The target is SlyD, an FKBP-type peptidyl-prolyl cis-trans isomerase from Treponema pallidum.

Target sequence: MKIANECVVNIEYTLRDDTGEIIDSSDVMGALEYVQGHGMIIPGLETALINREEGEEFSVTIPPVGAYGEVQEDLRMTVGRDQFPPNVPIEVGMRFDAGSGGDSRPVTVTDVQGETIIVDGNHPLAGKTLHFEVAVRSVREATDDDLAALLFRESTSGGGCGSGAGGCGSCGAGCH

The binder is a minibinder of 89 residues, with this starting sequence: SSRLARILRRILDLLLEYREKYGGDSFFNEYLERFEERYEKAYKAKSEEEVKKYAKRGKETVEIMENLGYIITESEIFKEIKKLLEELN

Computed backbone of the complex, before any changes:
């Protein structure tokens, strides 16, 4: 069966950056399962999987526009020290979940200037070209239950990658 | 062997100490969970080949955390973690 919209697809993958360093792998994170055509994985990878078959292996290079986008300067923000835990030294490189409820997002401290903290809310892979090696492990048609679960998730969430705090990895293949 | 599992346990303790000192976000916590799974499988493994497999996966998990910038690499805790990773064959 060839991958088309409304297929449940299971893949294994290795993701590298331009330096050749591994920045995500199904060996570490587990195989990725998604429904084609619903934005559950980055657009460039979803497009590369169209018409692929079970057992197929391939490489694809995805520029930022097809992945996590370019770095957005408006996600770099200044916050007061009082927004942070009072007895923890704040250092460059520290990471926090900022925001509340379903809108929280990880941020990284990029500068500390007295009582002023500079944070960056960009995805770690923003601005990066992604080099995937992919193996298609299975392809099947989505059942009514698969599609019903997907519709519920779409009505309660705006993110195709989100599964809640601590659930989805930041890698380029998508959520698992 | 129990040697690799003990090294993984020490790394796990250091990752937990790291989180206490520097905090951790949802991405850090997901990778910490993956590492803990590798330690537990290595601890329960019945063959030397299985222990080596899970130790390798644990090492790879920390290396990905480093490559993605989830860890302050100049921290003393991470410097000790790096030394222990080298002891994992």
């Amino acid at each position: 069966m060839k991958i088309a919209n409304e297929c449940v697809v299971n893949i294994e993958y290795t993701l590298r950056d331009d330096t050749g360093e591994i920045i995500d792998s199904s060996d570490v994170m587990g195989a990725l399962e998604y429904v084609q055509g619903h934005g559950m994985i980055i657009p460039g990878l979803e497009t590369a999987l169209i018409n692929r078959e079970e057992g197929e292996e391939f490489s694809v290079t995805i520029p930022p526009v097809g992945a996590y986008g370019e770095v957005q300067e408006d996600l770099r923000m200044t916050v007061g020290r009082d927004q942070f835990p009072p007895n923890v030294p704040i250092e460059v490189g520290m990471r926090f979940d900022a925001g509340s409820g379903g809108d929280s997002r990880p941020v990284t401290v990029t500068d500390v200037q007295g009582e002023t903290i500079i944070v960056d809310g960009n995805h770690p892979l923003a601005g990066k070209t992604l080099h995937f090696e992919v193996a298609v492990r299975s392809v099947r048609e989505a059942t009514d239950d698969d599609l019903a679960a997907l519709l519920f998730r779409e009505s309660t969430s705006g993110g195709g990658c989100g599964s809640g705090a601590g659930g989805c990895g930041s890698c380029g293949a998508g959520c698992h | 062997s129990s040697r690799l599992a003990r090294i993984l346990r020490r790394i796990l303790d250091l990752l937990l100490e790291y989180r206490e000192k520097y905090g951790g976000d949802s991405f850090f916590n997901e990778y910490l969970e993956r590492f803990e799974e590798r330690y537990e499988k290595a601890y329960k493994a019945k063959s030397e080949e299985e222990v080596k497999k899970y130790a390798k996966r644990g090492k790879e998990t920390v290396e990905i955390m480093e490559n993605l910038g989830y860890i302050i690499t100049e921290s003393e805790i991470f410097k000790e973690i790096k030394k222990l990773l080298e002891e994992l064959n």

The site has two main patches. One runs from target E21 to M29, where nonpolar I22, I23, V28 and M29 lie among acidic residues, and it faces binder helices 2 and 3. The other includes target G93 to D97, P106 and P124, and mainly faces the binder's loops and the start of helix 2. The target's tail, rich in glycine and cysteine, also comes near.

All structures here are generated by a model, and all effects on binding are predicted from them rather than measured. Each mutant is compared with its parent, the best design up to that point.

## Mutant 1: N67V

Would one expect N67V to bind less well than the parent? No, comparable binding is predicted, and the parent stays.

In binder helix 3, N67 makes a hydrogen bond to the backbone of target I22. Valine cannot make that bond and rests against target E21 instead. Elsewhere, binder Y22 loses target M94 and binder D25 loses target P106. The hydrogen bond appears dispensable, at least with valine in its place.

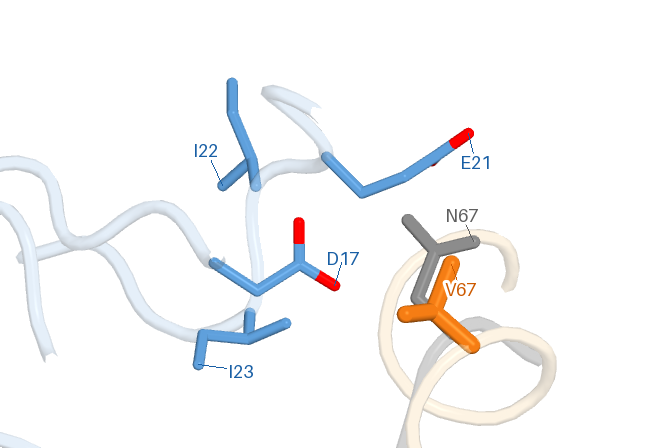
N67V beside target E21, I22 and I23, with the old side chain gray, the new one orange and target residues blue. The close-ups each come from a single predicted structure, whose polar contacts are dashed; the discussion ignores those that don't recur across predictions.

## Mutant 2: Y22N

Is Y22N bad news for binding? No, the prediction is neutral, and the edit is not kept.

Both side chains reach target M94 from helix 1, suggesting that this contact needs no aromatic ring. Other contacts shift both ways: binder L68 gains target L125, for example, while binder I64 loses target I22 and D24.

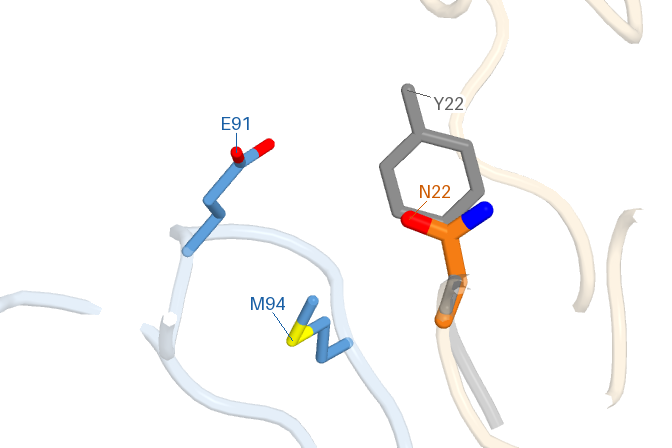
Y22N beside target E91 and M94.

## Mutant 3: F27Y

What does F27Y do to affinity? Predicted affinity increases, and this mutant becomes the parent.

Near the start of helix 2, either ring lies against target P106 and P124, a common pairing of aromatic side chains with proline. A contact with target G169 disappears, and the added hydroxyl shows no hydrogen bond, so the contacts do not explain the gain.

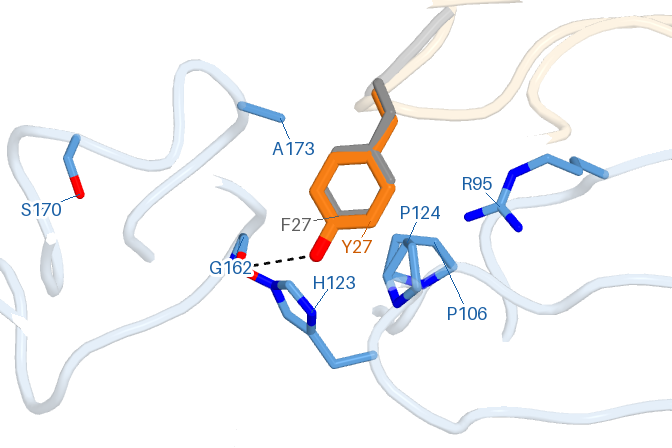
F27Y among target R95, P106, H123 and P124.

## Mutant 4: R57T/I64K

Should R57T/I64K be expected to weaken binding? Yes, far weaker binding is predicted, and both edits are dropped.

Both sit in helix 3. In the parent, R57 only grazes target D27 and V28, whereas I64 nestles among target I22, I23, D24 and V28. The mutant cannot be placed reliably on the target. Burying a charge in that largely nonpolar patch is a plausible cause, but neither edit is tested alone.

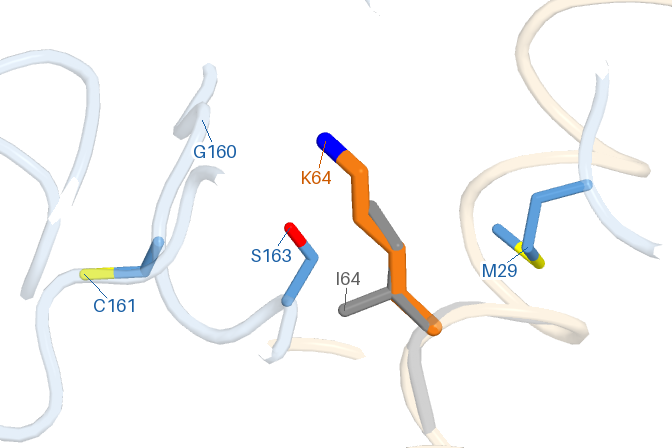
I64K with target M29, G160, C161 and S163, the parent overlaid on the mutant's pose.

## Mutant 5: N67G

Does N67G spell trouble for binding? Yes, predicted binding suffers greatly, so the parent stays.

Binder N67 touches target E21 and bonds to the backbone of target I22; with glycine, no dependable binding arrangement emerges. Since valine is tolerated, the missing bond is unlikely to be the whole reason. Glycine also removes the side chain's contact surface and may loosen helix 3.

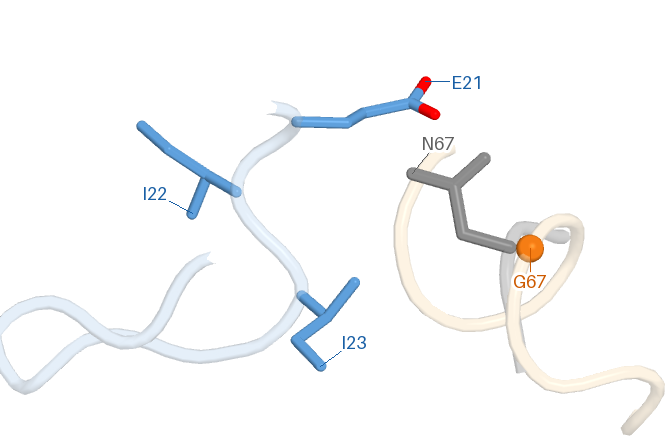
N67G beside target E21, I22 and I23.

## Mutant 6: G24W/R34L

How does G24W/R34L affect affinity? Computed affinity falls sharply, and neither edit is kept.

In the parent, loop residue G24 skims target R95, and R34 in helix 2 lies against target M29. The mutant's placement is too uncertain to interpret. Tryptophan might crowd the loop or restrict a turn that glycine allows, though its effect cannot be separated from that of R34L.

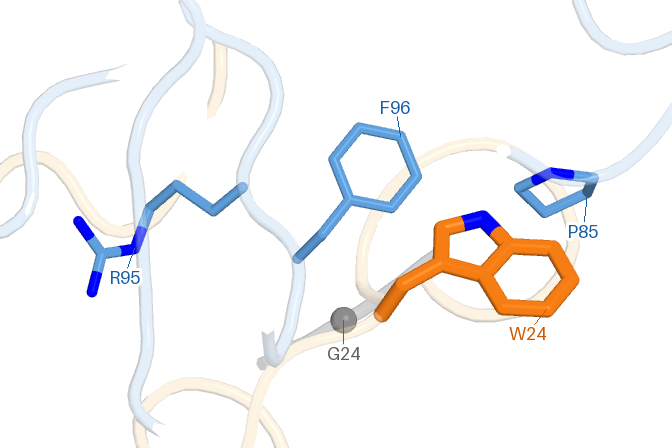
G24W near target P85, R95 and F96.

## Mutant 7: E30K

Would one anticipate weaker binding from E30K? Yes, weaker binding is predicted, and E30 stays.

Lysine keeps this helix 2 position's contact with target M29 and adds a hydrogen bond to the backbone of target G160, while binder R38 loses its packing against target V28. The new bond is to the probably flexible tail and may be worth little. The charge reversal could matter too, but the contacts do not settle the cause.

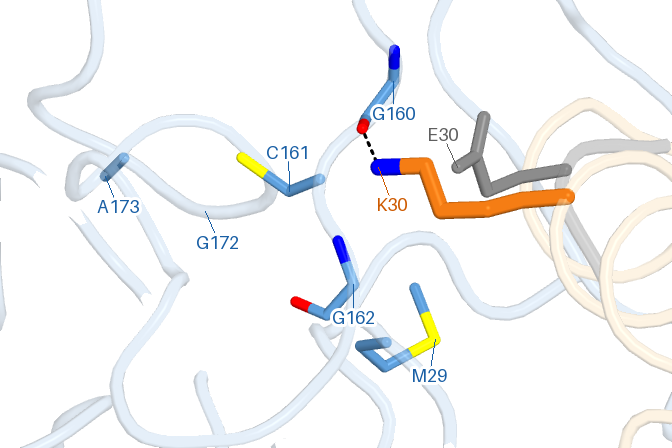
E30K near target M29, G160 and C161.

## Mutant 8: S26K/I72L

Is S26K/I72L bad news for binding? Yes, modelled binding suffers, and the pair is discarded.

At the start of helix 2, K26 retains the backbone hydrogen bond to target D97 and adds contacts with target P106 and S170. In the loop, L72 meets target G93 and M94 as isoleucine does. However, binder E30 and R34 lose target M29, and binder R38 no longer lies against target V28. Those losses may outweigh the gains, though neither edit can be singled out.

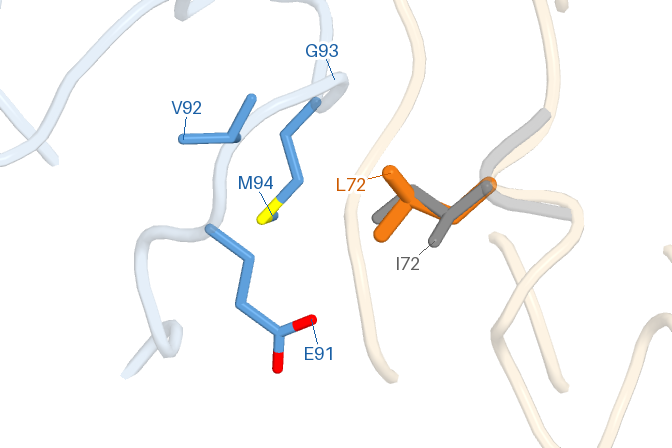
I72L beside target E91, V92, G93 and M94.

## Mutant 9: E30L

What is the effect of E30L on affinity? Predicted affinity decreases, so the parent is retained.

Leucine might seem a natural partner for target M29, which binder E30 touches. Instead, the binder sits differently, and L30 only brushes target L32 and M40. A nonpolar neighbor does not guarantee that a nonpolar edit will preserve the interface.

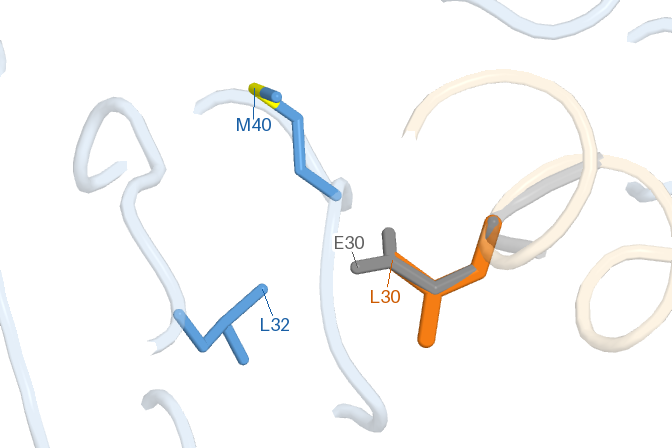
E30L with target L32 and M40, the parent overlaid on the mutant's pose.

## Mutant 10: R34K/R38F

Would one expect R34K/R38F to bind less well than the parent? No, far better binding is predicted, and both edits carry forward.

In helix 2, K34 maintains the contact with target M29. Binder F38 gives up arginine's hydrogen bonds to the backbone of target D27 and V28 but still lies against V28. Binder E60 also gains a hydrogen bond to target S25. A ring may cover the valine better than a flexible, charged side chain does, but the credit belongs to the pair.

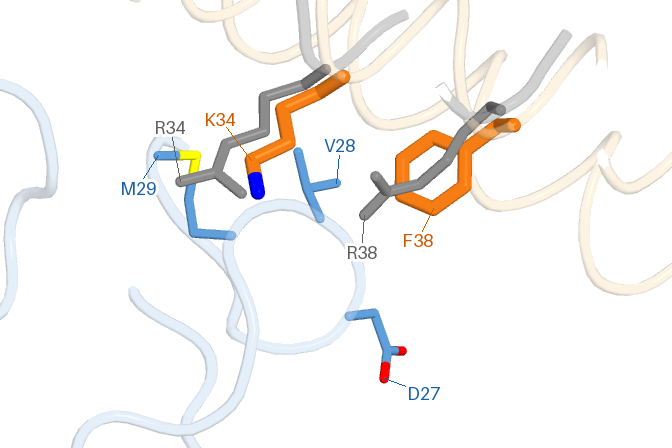
R34K/R38F beside target D27, V28 and M29.

## Mutant 11: D25F

Does D25F hurt binding? Yes, the predicted loss is large, and D25 stays.

This loop aspartate forms a salt bridge with target R95, despite lying near the like charge of target D97. Phenylalanine touches target R95 and F96 but cannot pair charges. Binder S26 also loses its backbone bond to target D97, and binder Y27 loses target P124. New backbone bonds from binder L68 and G69 to target R95 do not compensate, suggesting that the salt bridge helps position this region.

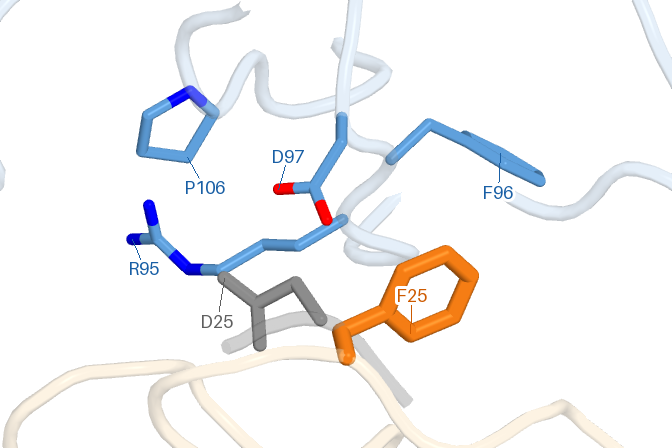
D25F among target R95, F96, D97 and P106.

## Mutant 12: E60L

How does affinity respond to E60L? It is predicted to increase, making this mutant the parent.

In helix 3, E60 touches target I22 and V28 and bonds to target S25, but sits near the negative charge of target D27. Leucine gives up the bond and keeps both nonpolar contacts, while binder K34 gains target V28. Less repulsion and a better nonpolar match probably outweigh the lost bond.

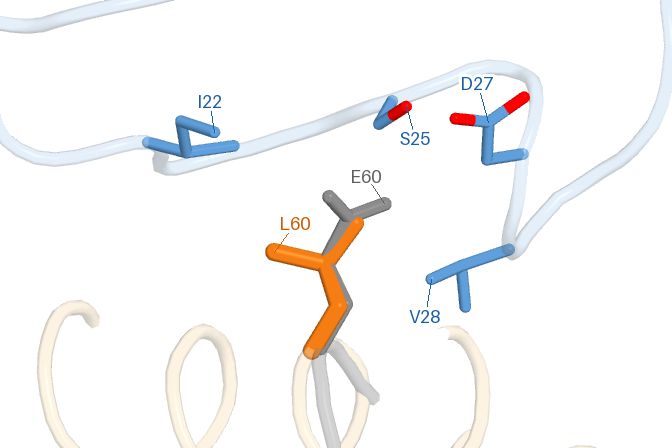
E60L among target I22, S25, D27 and V28.

## Mutant 13: K34I/I64M

Should one anticipate weaker binding from K34I/I64M? No, comparable binding is anticipated, and the parent stays.

Binder I34 keeps target M29 but loses V28. Binder M64 retains all of isoleucine's partners and adds target M29. Elsewhere, some contacts with the main patches give way to contacts with the tail. Both positions seem to accept these nonpolar side chains, although opposing effects could be cancelling.

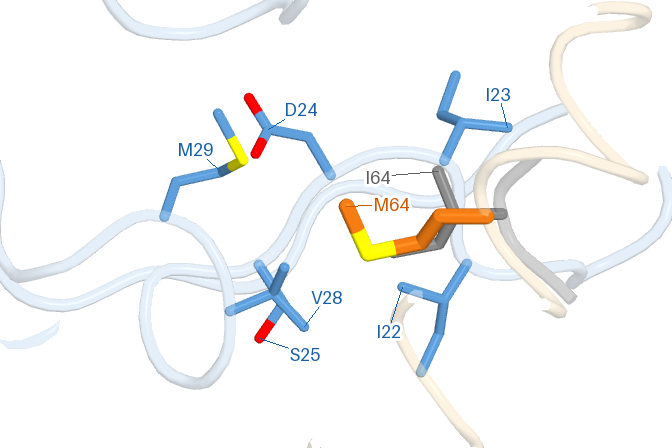
I64M among target I22, I23, D24, V28 and M29.

## Mutant 14: E30N

Is E30N bad news for binding? No, it is computed to be neutral, and it is not adopted.

Binder E30 touches target M29 and bonds to the backbone of target S163; asparagine turns to target C175 instead. Negative charge therefore seems unnecessary here. Given the lysine and leucine results, the position may prefer an acidic or neutral polar side chain.

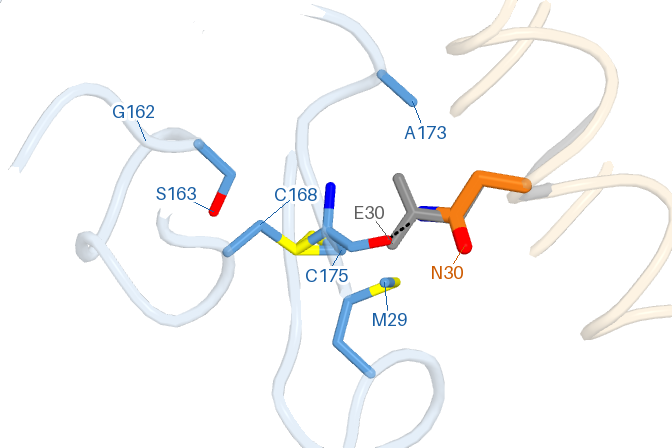
E30N near target M29, S163 and C175.

## Mutant 15: I64G/N67D

What does I64G/N67D do to affinity? Predicted affinity drops steeply, and both edits are rejected.

In the parent, these helix 3 residues together cover target E21 to D24 and V28. The mutant has no trustworthy modelled position. Glycine removes a central nonpolar side chain, and aspartate brings negative charge toward target E21; either or both could be responsible.

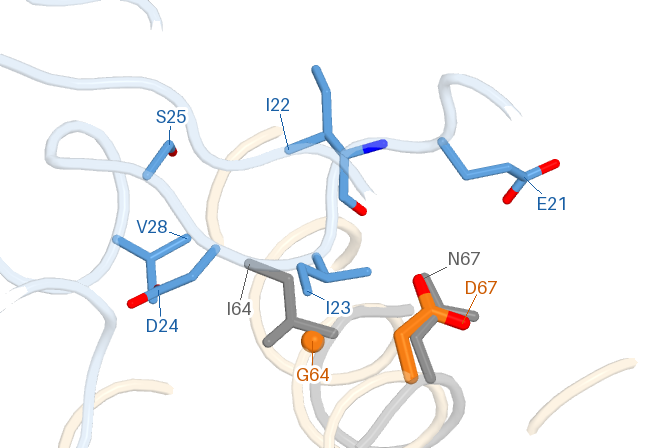
I64G/N67D beside target E21, I22, I23, D24 and V28.

## Mutant 16: G24Q

Would G24Q be expected to bind less well? No, similar binding is predicted, so G24 remains.

Glycine grazes target R95, and glutamine makes only glancing contact with target R95, F96 and D97. New tail contacts from binder Y27 and L68 bring no evident benefit. The loop apparently does not require glycine, which argues against that explanation for G24W/R34L.

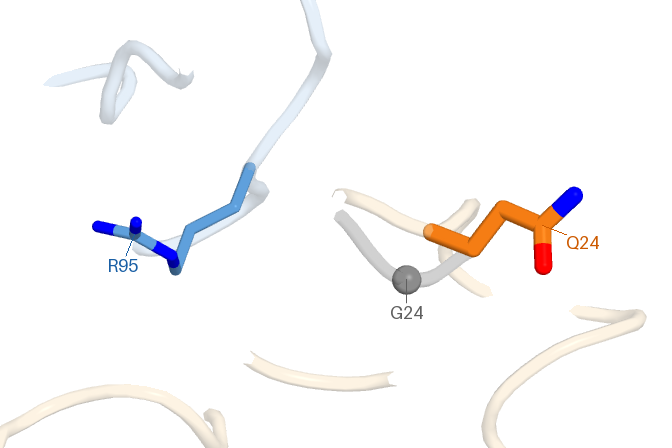
G24Q beside target R95.

## Mutant 17: I72Y

Does I72Y spell trouble for binding? No, the prediction is neutral, and the parent stands.

Tyrosine keeps this loop's contact with target M94 and trades target G93 for E91. Among other shifts, binder S26 loses a hydrogen bond to target D97 and binder Y22 gains target P89. There appears to be room for a ring, but no net reward.

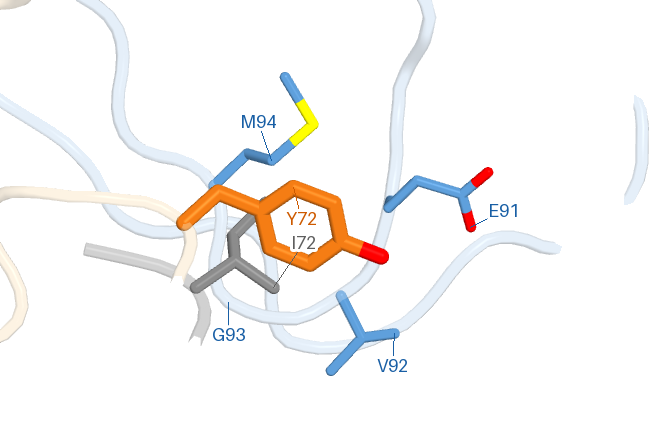
I72Y beside target E91, G93 and M94.

## The best design

The best design is mutant 12, which carries F27Y/R34K/R38F/E60L. It is predicted to bind far better than the start, and its interface is modelled with confidence.

Final sequence: SSRLARILRRILDLLLEYREKYGGDSYFNEYLEKFEEFYEKAYKAKSEEEVKKYAKRGKLTVEIMENLGYIITESEIFKEIKKLLEELN

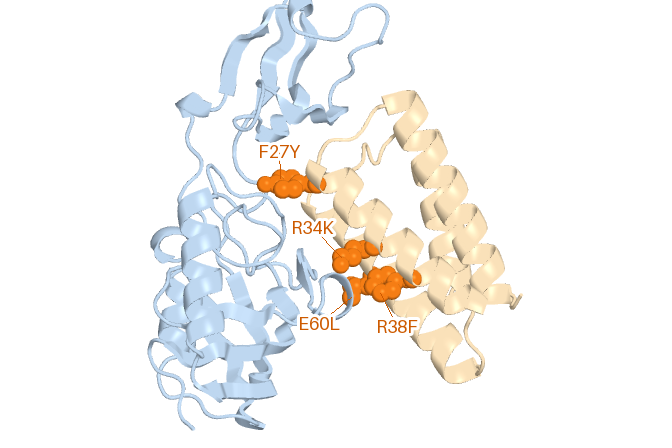
The final complex, with the target pale blue, the binder pale orange and side chains that differ from the start as orange spheres.

## What this target wants

The predictions favor nonpolar cover over target I22, I23, V28 and M29. Binder F38, L60, I64 and L68 supply it, alongside Y31 and K34, although F38 and K34 are introduced only together. At the other patch, they favor aspartate at binder position 25, paired with target R95, and tyrosine at position 27, against target P106 and P124. Between them, binder S26 bonds to target D97.

Binder positions 22, 24 and 72 tolerate some variation, position 30 accepts glutamate or asparagine, and position 67 accepts asparagine or valine. The predictions argue against trading the D25 salt bridge for a ring, placing glycine at 67, using lysine or leucine at 30, or leaving an acid at 60 beside target D27. Paired edits also caution against lysine or glycine at 64, where a sizeable nonpolar side chain is the better-supported choice.